Interviewer: The target is the bacterial pilus assembly protein PilZ: MDEKRDEFRSRVLKAATIRFGNGGAISCVVRNMSSRGAALDVESSLDIPDKFELVIDRDGGRYQCHLVWRKATRIGARFQPGAK

The starting minibinder is: SKSAIERFVEFMKEFAVGFDADFEELIESGSEEAIEQIKQVFEFLRENASKEELEEYGLDEDLDELIEEVLAKLQ

Designer: Every structure and binding outcome here is a computer prediction, not a measurement.

Interviewer: Binder loop residue F19 grazes target N32 and W69. In binder helix 3, Q37 rests on that tryptophan and E36 has no steady contact. With F19P, E36D and Q37I, would the complex be more or less stable?

Designer: More stable, by prediction, so this mutant becomes the parent sequence. Binder I37 packs against target W69, P19 and D36 make no lasting contact, and binder D20 loses its salt bridge to target R74. Isoleucine may suit the aromatic ring, and proline may stiffen the loop, but their effects can't be separated.

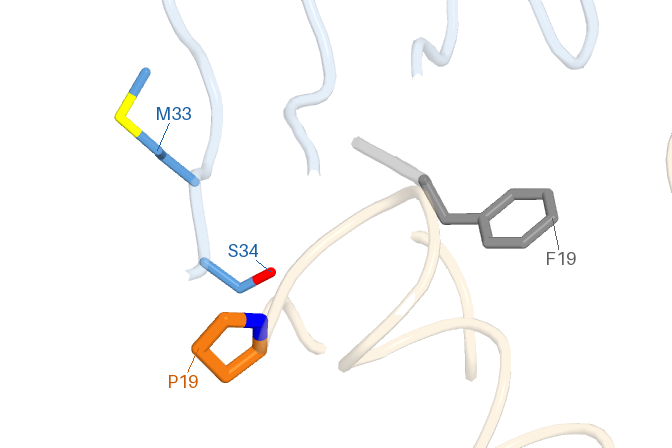
F19P near target M33 and S34, with the old binder laid onto the new pose; the old side chain is gray, the new orange and target residues blue. Each close-up shows one of several predicted models, with close polar atoms joined by dashes; the text goes by what most predictions agree on, which may be fewer bonds.

Interviewer: Binder V17, in the loop, touches target W69, while F44 in helix 3 lies against target H66, L67, V68 and R78. Would I regret ordering V17M with F44Y?

Designer: Probably; predicted binding gets far worse. No reliable pose emerges. A hydroxyl may be hard to bury in that patch, or methionine may fit poorly.

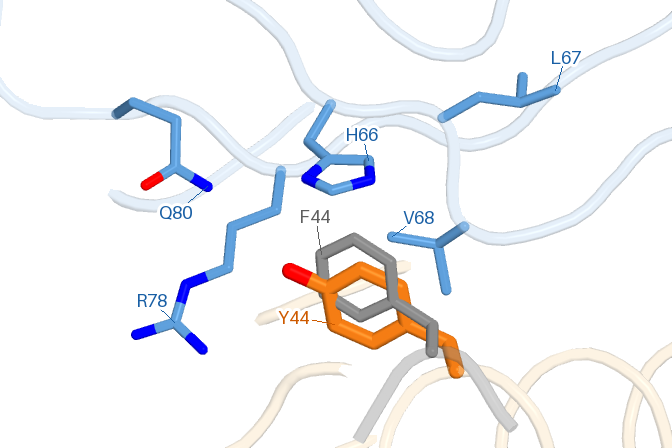
F44Y with target H66, L67, V68, R78 and Q80.

Interviewer: The binder loop's G18 has a backbone hydrogen bond with target N32. Suppose G18A were present. Would this be a poorer binder?

Designer: No, it is predicted to be about as good, and the parent sequence stays. Alanine only brushes target N32, but binder V17 reaches target G76 and binder D20 regains target R74, perhaps compensating.

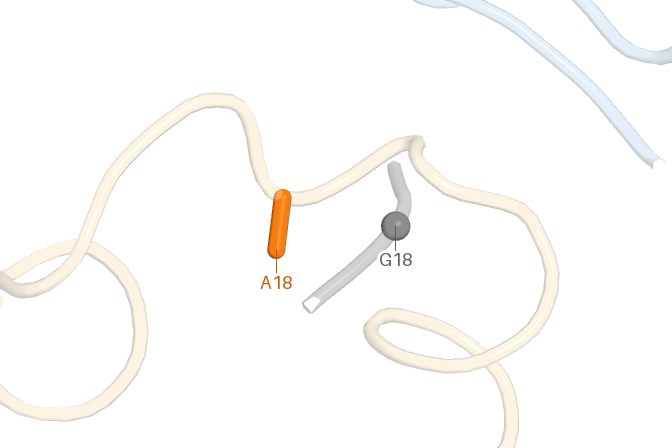
G18A, with the old binder laid onto the new pose.

Interviewer: Binder E33 packs and pairs with target K71, N48 skims target H66, and E53 in helix 4 pairs with target R78. Would E33Y, N48F and E53L make the complex more or less stable?

Designer: Far less stable in the model, with no trustworthy pose. Trading salt bridges for bulky, uncharged groups may be costly, but no single substitution can be blamed.

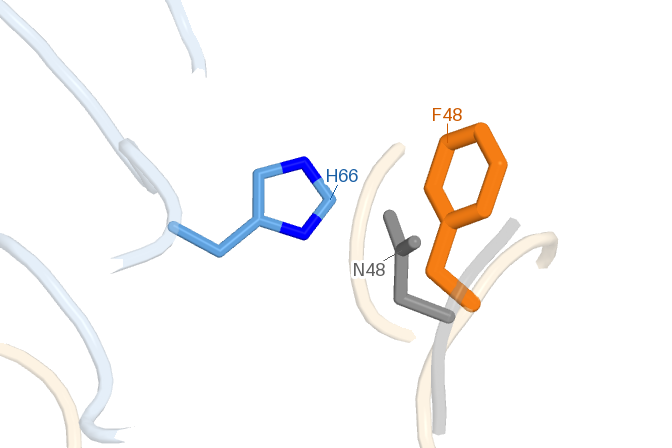
N48F beside target H66, with the mutant laid onto the parent's pose.

Interviewer: F15, in binder helix 1, leans on target R78. Is F15Y something I'd regret ordering?

Designer: Not really; predicted binding is essentially unchanged, and it isn't kept. Tyrosine leans on the same arginine, so its hydroxyl seems to add little.

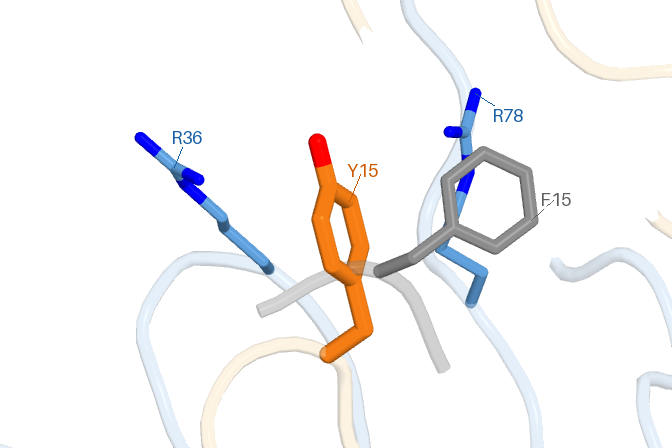
F15Y with target R36 and R78.

Interviewer: With binder F15 still on target R78 and binder V17 on target W69, suppose F15M and V17L were present. A poorer binder?

Designer: No, a better one by prediction, and the new parent sequence. M15 lies along target R36 and R78. L17 nestles against target V68, G76 and A77, with a backbone hydrogen bond to W69. Binder A16 also settles onto target N32, M33 and S34. Together, flexible methionine and the longer leucine may seat the loop more closely on the target's strands.

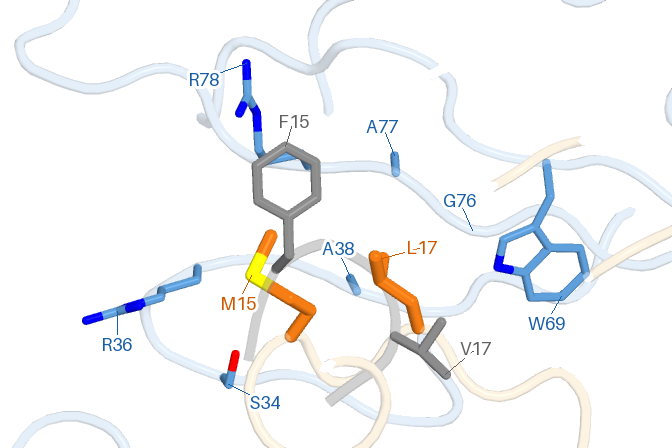
V17L and F15M with target S34, R36, A38, W69, G76, A77 and R78.

Interviewer: Binder E53 and E56, in helix 4, form salt bridges with target R78 and R36 respectively. How would E53Q and E56K affect the complex's stability?

Designer: It is predicted to fall sharply. Q53 hardly reaches target R78, K56 has no steady partner, and the pose shifts. Binder M15 loses both arginines, binder E14 moves its backbone hydrogen bond from target S34 to R36, and binder A16 and L17 pick up target R36 and R78 respectively. Repulsion between the lysine and target R36 may contribute.

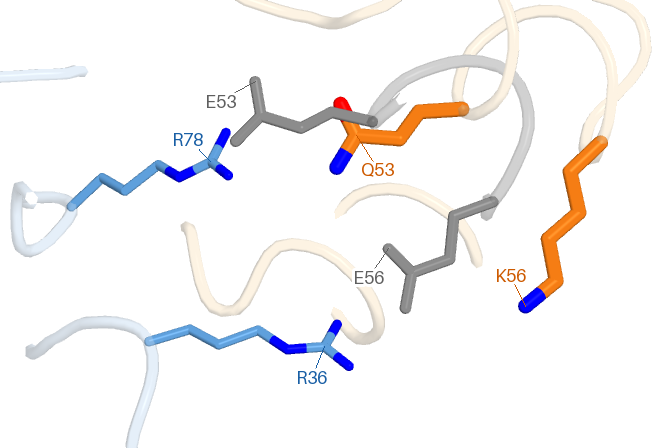
E53Q and E56K with target R36 and R78.

Interviewer: Binder G18 lightly touches target N32, A39 and W69, and Y57 in helix 4 packs against and hydrogen-bonds to target R36. Would I regret ordering G18A with Y57F?

Designer: No, predicted binding improves, and both join the parent sequence. A18 keeps those light contacts, and F57 stays on target R36 without the hydrogen bond. G18A alone changes little in an earlier background, which tentatively points to Y57F, but the contacts don't explain the gain.

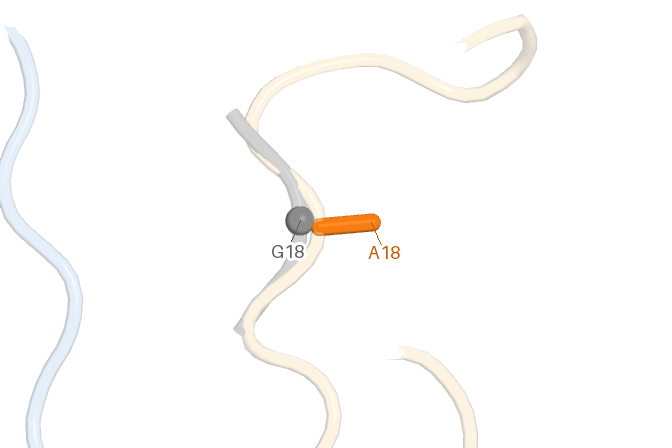
G18A in the binder.

Interviewer: Binder L17 sits against target V68, G76 and A77, and binder I37 against target W69. Would L17F and I37V give a poorer binder?

Designer: Yes, a poorer one in the model. V37 still touches target W69, but F17 exchanges target G76 for R78 and drops the backbone hydrogen bond to W69. Binder A16 loses target N32 and M33, and binder E14 its bond to target S34. The ring may be too bulky to let the loop seat, though the smaller valine could also matter.

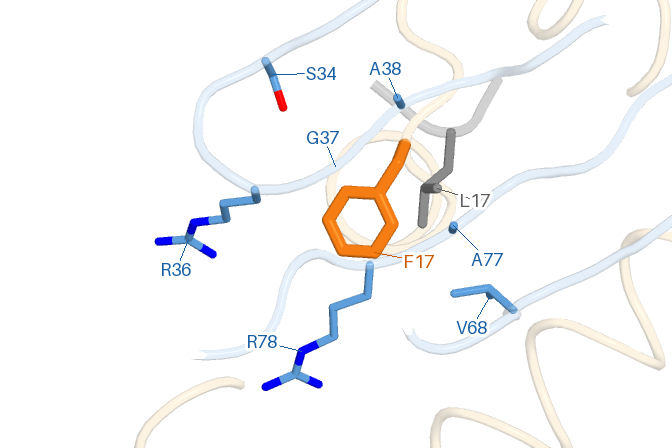
L17F with target S34, R36, G37, A38, V68, A77 and R78.

Interviewer: Binder E53 and E56 still pair with target R78 and R36. If E53K and E56D went in, would the complex be more or less stable?

Designer: About equally stable, as computed, and neither is kept. K53 puts a positive charge near target R78, D56 has no steady contact, and binder M15 gains a backbone hydrogen bond to target S34. So these salt bridges appear dispensable, and their loss alone is unlikely to explain E53Q with E56K.

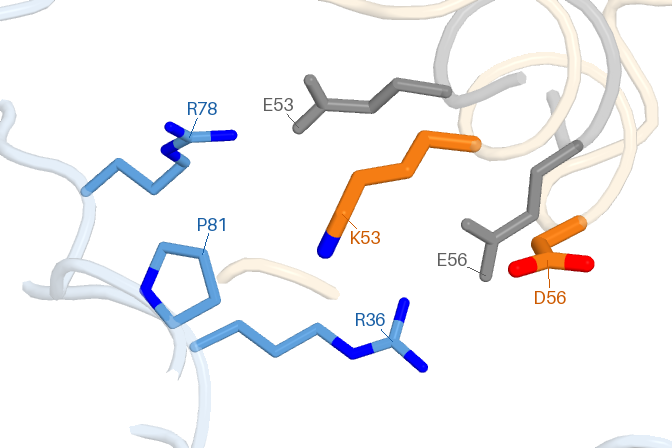
E53K and E56D with target R36, R78 and P81.

Interviewer: Take those same glutamates, plus binder D36, which just reaches target R70. Would I regret ordering D36T, E53Y and E56F?

Designer: Probably; expected binding is much worse, and the model can't place the binder confidently. Aromatic rings may crowd this charged edge, though the threonine's part is unknown.

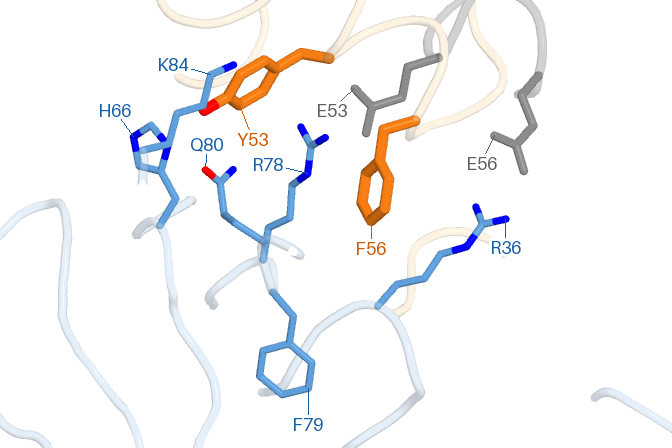
E56F and E53Y with target R36, H66, R78, F79, Q80 and K84, the mutant laid onto the parent's pose.

Interviewer: E55, in binder helix 4, makes no lasting target contact. Suppose E55A were present. Would binding be poorer?

Designer: No, it is predicted to be better, and E55A enters the parent sequence. A55 makes no steady contact either, while binder E14 and D20 lose their links to target S34 and R74, so contacts don't account for it. Alanine may stabilize the helix or ease repulsion among neighboring glutamates.

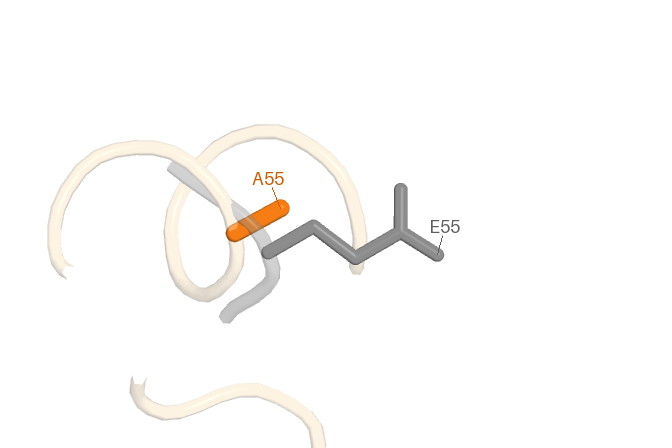
E55A in the binder.

Interviewer: Binder E32 in helix 3 and L74 in helix 5 have no steady target partners. More or less stable with E32P and L74V?

Designer: The modelled complex is less stable. Neither new residue engages the target, though binder E14 regains target S34. Proline and valine both tend to suit helices less well, so the cost may lie in the binder's fold.

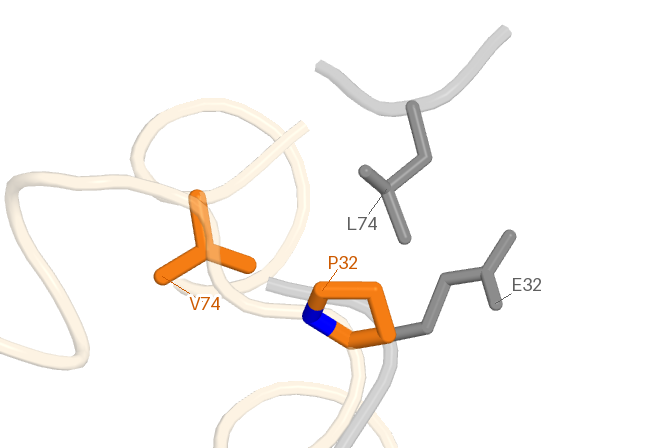
E32P and L74V in the binder.

Interviewer: Binder E10, in helix 1, also lacks a steady contact. Is E10D with E32P an order I'd regret?

Designer: Probably; predicted binding gets worse. Neither residue gains a contact, although binder E14 and D20 recover target S34 and R74. The proline shared with the previous mutant is a suspect, but it never appears alone.

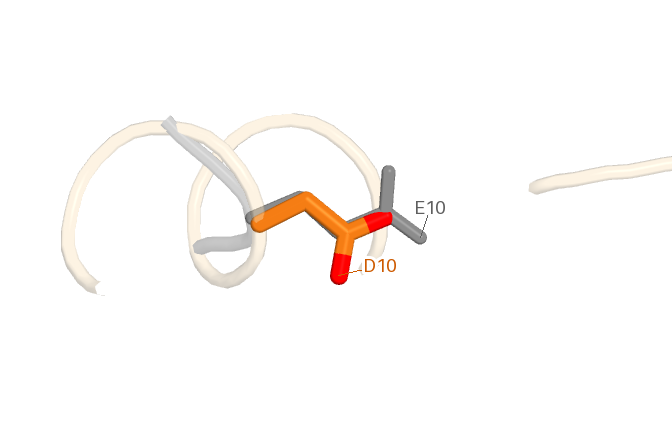
E10D in the binder.

Interviewer: Neither V9 in binder helix 1 nor K73 in helix 5 holds onto the target. Would V9L and K73E make a poorer binder?

Designer: No, about as good by prediction, so the parent sequence stands. Both remain uninvolved. Binder A18 gains a backbone hydrogen bond to target N32 and binder D20 pairs with target R74, without evident benefit.

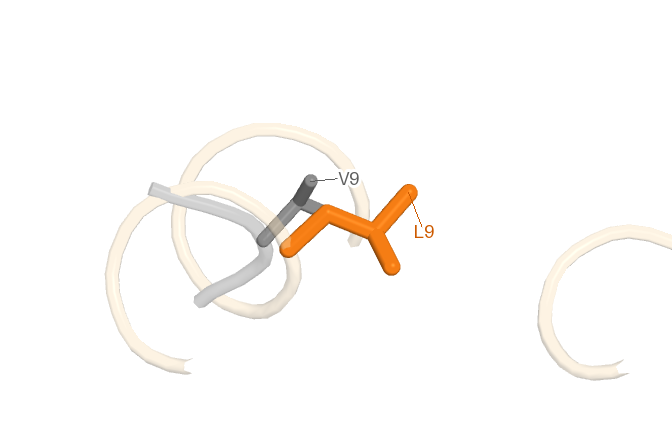
V9L in the binder.

Interviewer: Binder E65, in helix 5, has no regular target contact. Would E65T leave the complex more or less stable?

Designer: About equally stable in the model, and it isn't adopted. Threonine finds no partner either, which probably explains the indifference.

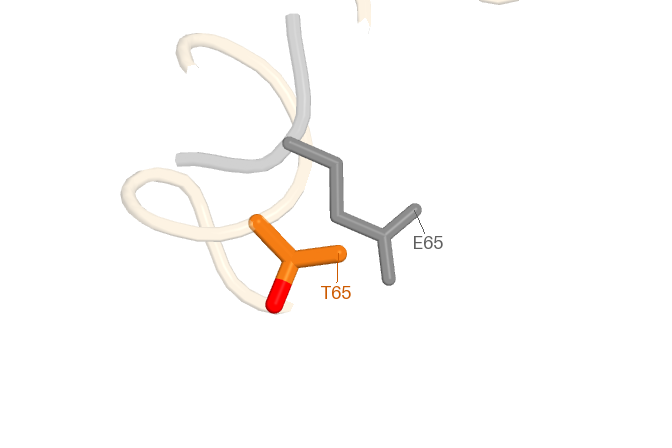
E65T, with the old binder laid onto the new pose.

Interviewer: Binder M15 now lies on target R36 and R78, and binder P19 on target W69, with backbone hydrogen bonds to target S34 and R74 respectively. Would I regret ordering M15F and P19F?

Designer: Probably; predicted binding is far worse. F15 keeps only target R78, F19 merely brushes target N32, and binder D20 loses its salt bridge to target K71. Restoring both original rings seems to unseat the loop.

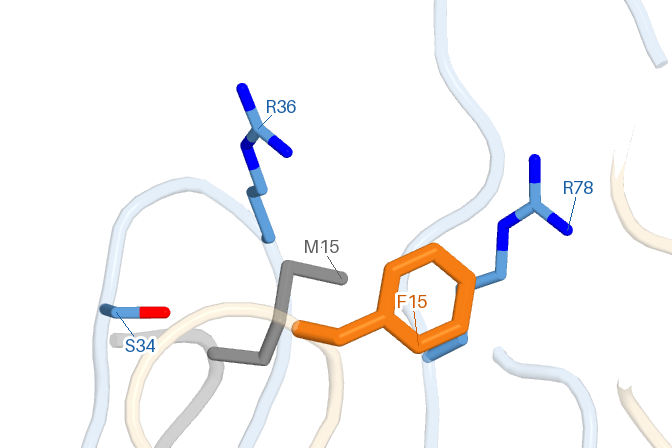
M15F with target S34, R36 and R78.

Interviewer: Which design comes out best overall?

Designer: The one carrying F15M, V17L, G18A, F19P, E36D, Q37I, E55A and Y57F. It is predicted to bind far better than the start, with a confidently modelled interface: SKSAIERFVEFMKEMALAPDADFEELIESGSEEAIDIIKQVFEFLRENASKEELAEFGLDEDLDELIEEVLAKLQ

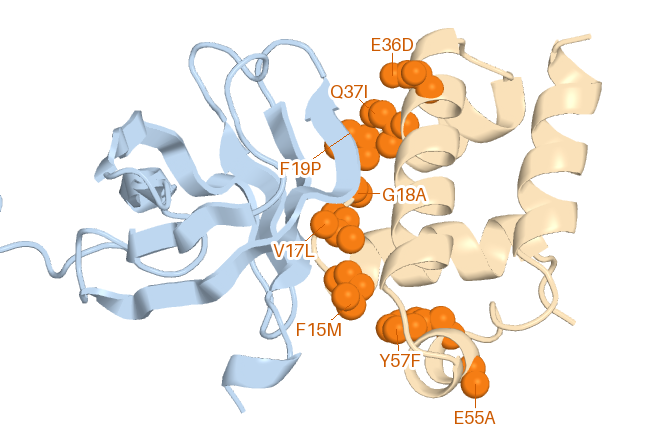
The final complex, with the target pale blue, the binder pale orange and side chains that differ from the start as orange spheres.

Interviewer: What does this target want from a binder?

Designer: The predictions favor a loop fitted closely to the target's strands. That means flexible methionine at binder position 15 along target R36 and R78, small alanine at 16 against target N32 to S34 with a backbone hydrogen bond to A39, leucine at 17 on target V68, G76 and A77, and proline at 19 on target W69.

They also favor nonpolar cover for target H66 through W69, supplied by binder I37, V41 and F44. Polar residues border it: binder Q40 hydrogen-bonds to the backbone of target R70, binder N48 touches target H66, and binder D20 and E33 pair with target K71. Binder E53 and E56 pair with target R78 and R36 but tolerate some change, and alanine is favored at binder position 55, outside the interface.

The predictions disfavor mutants with phenylalanine at binder position 17 or at both 15 and 19, tyrosine at 44, large hydrophobic groups replacing the bordering glutamates, lysine at 56, or proline at 32. Each of those warnings comes from combined substitutions, so individual blame remains an inference.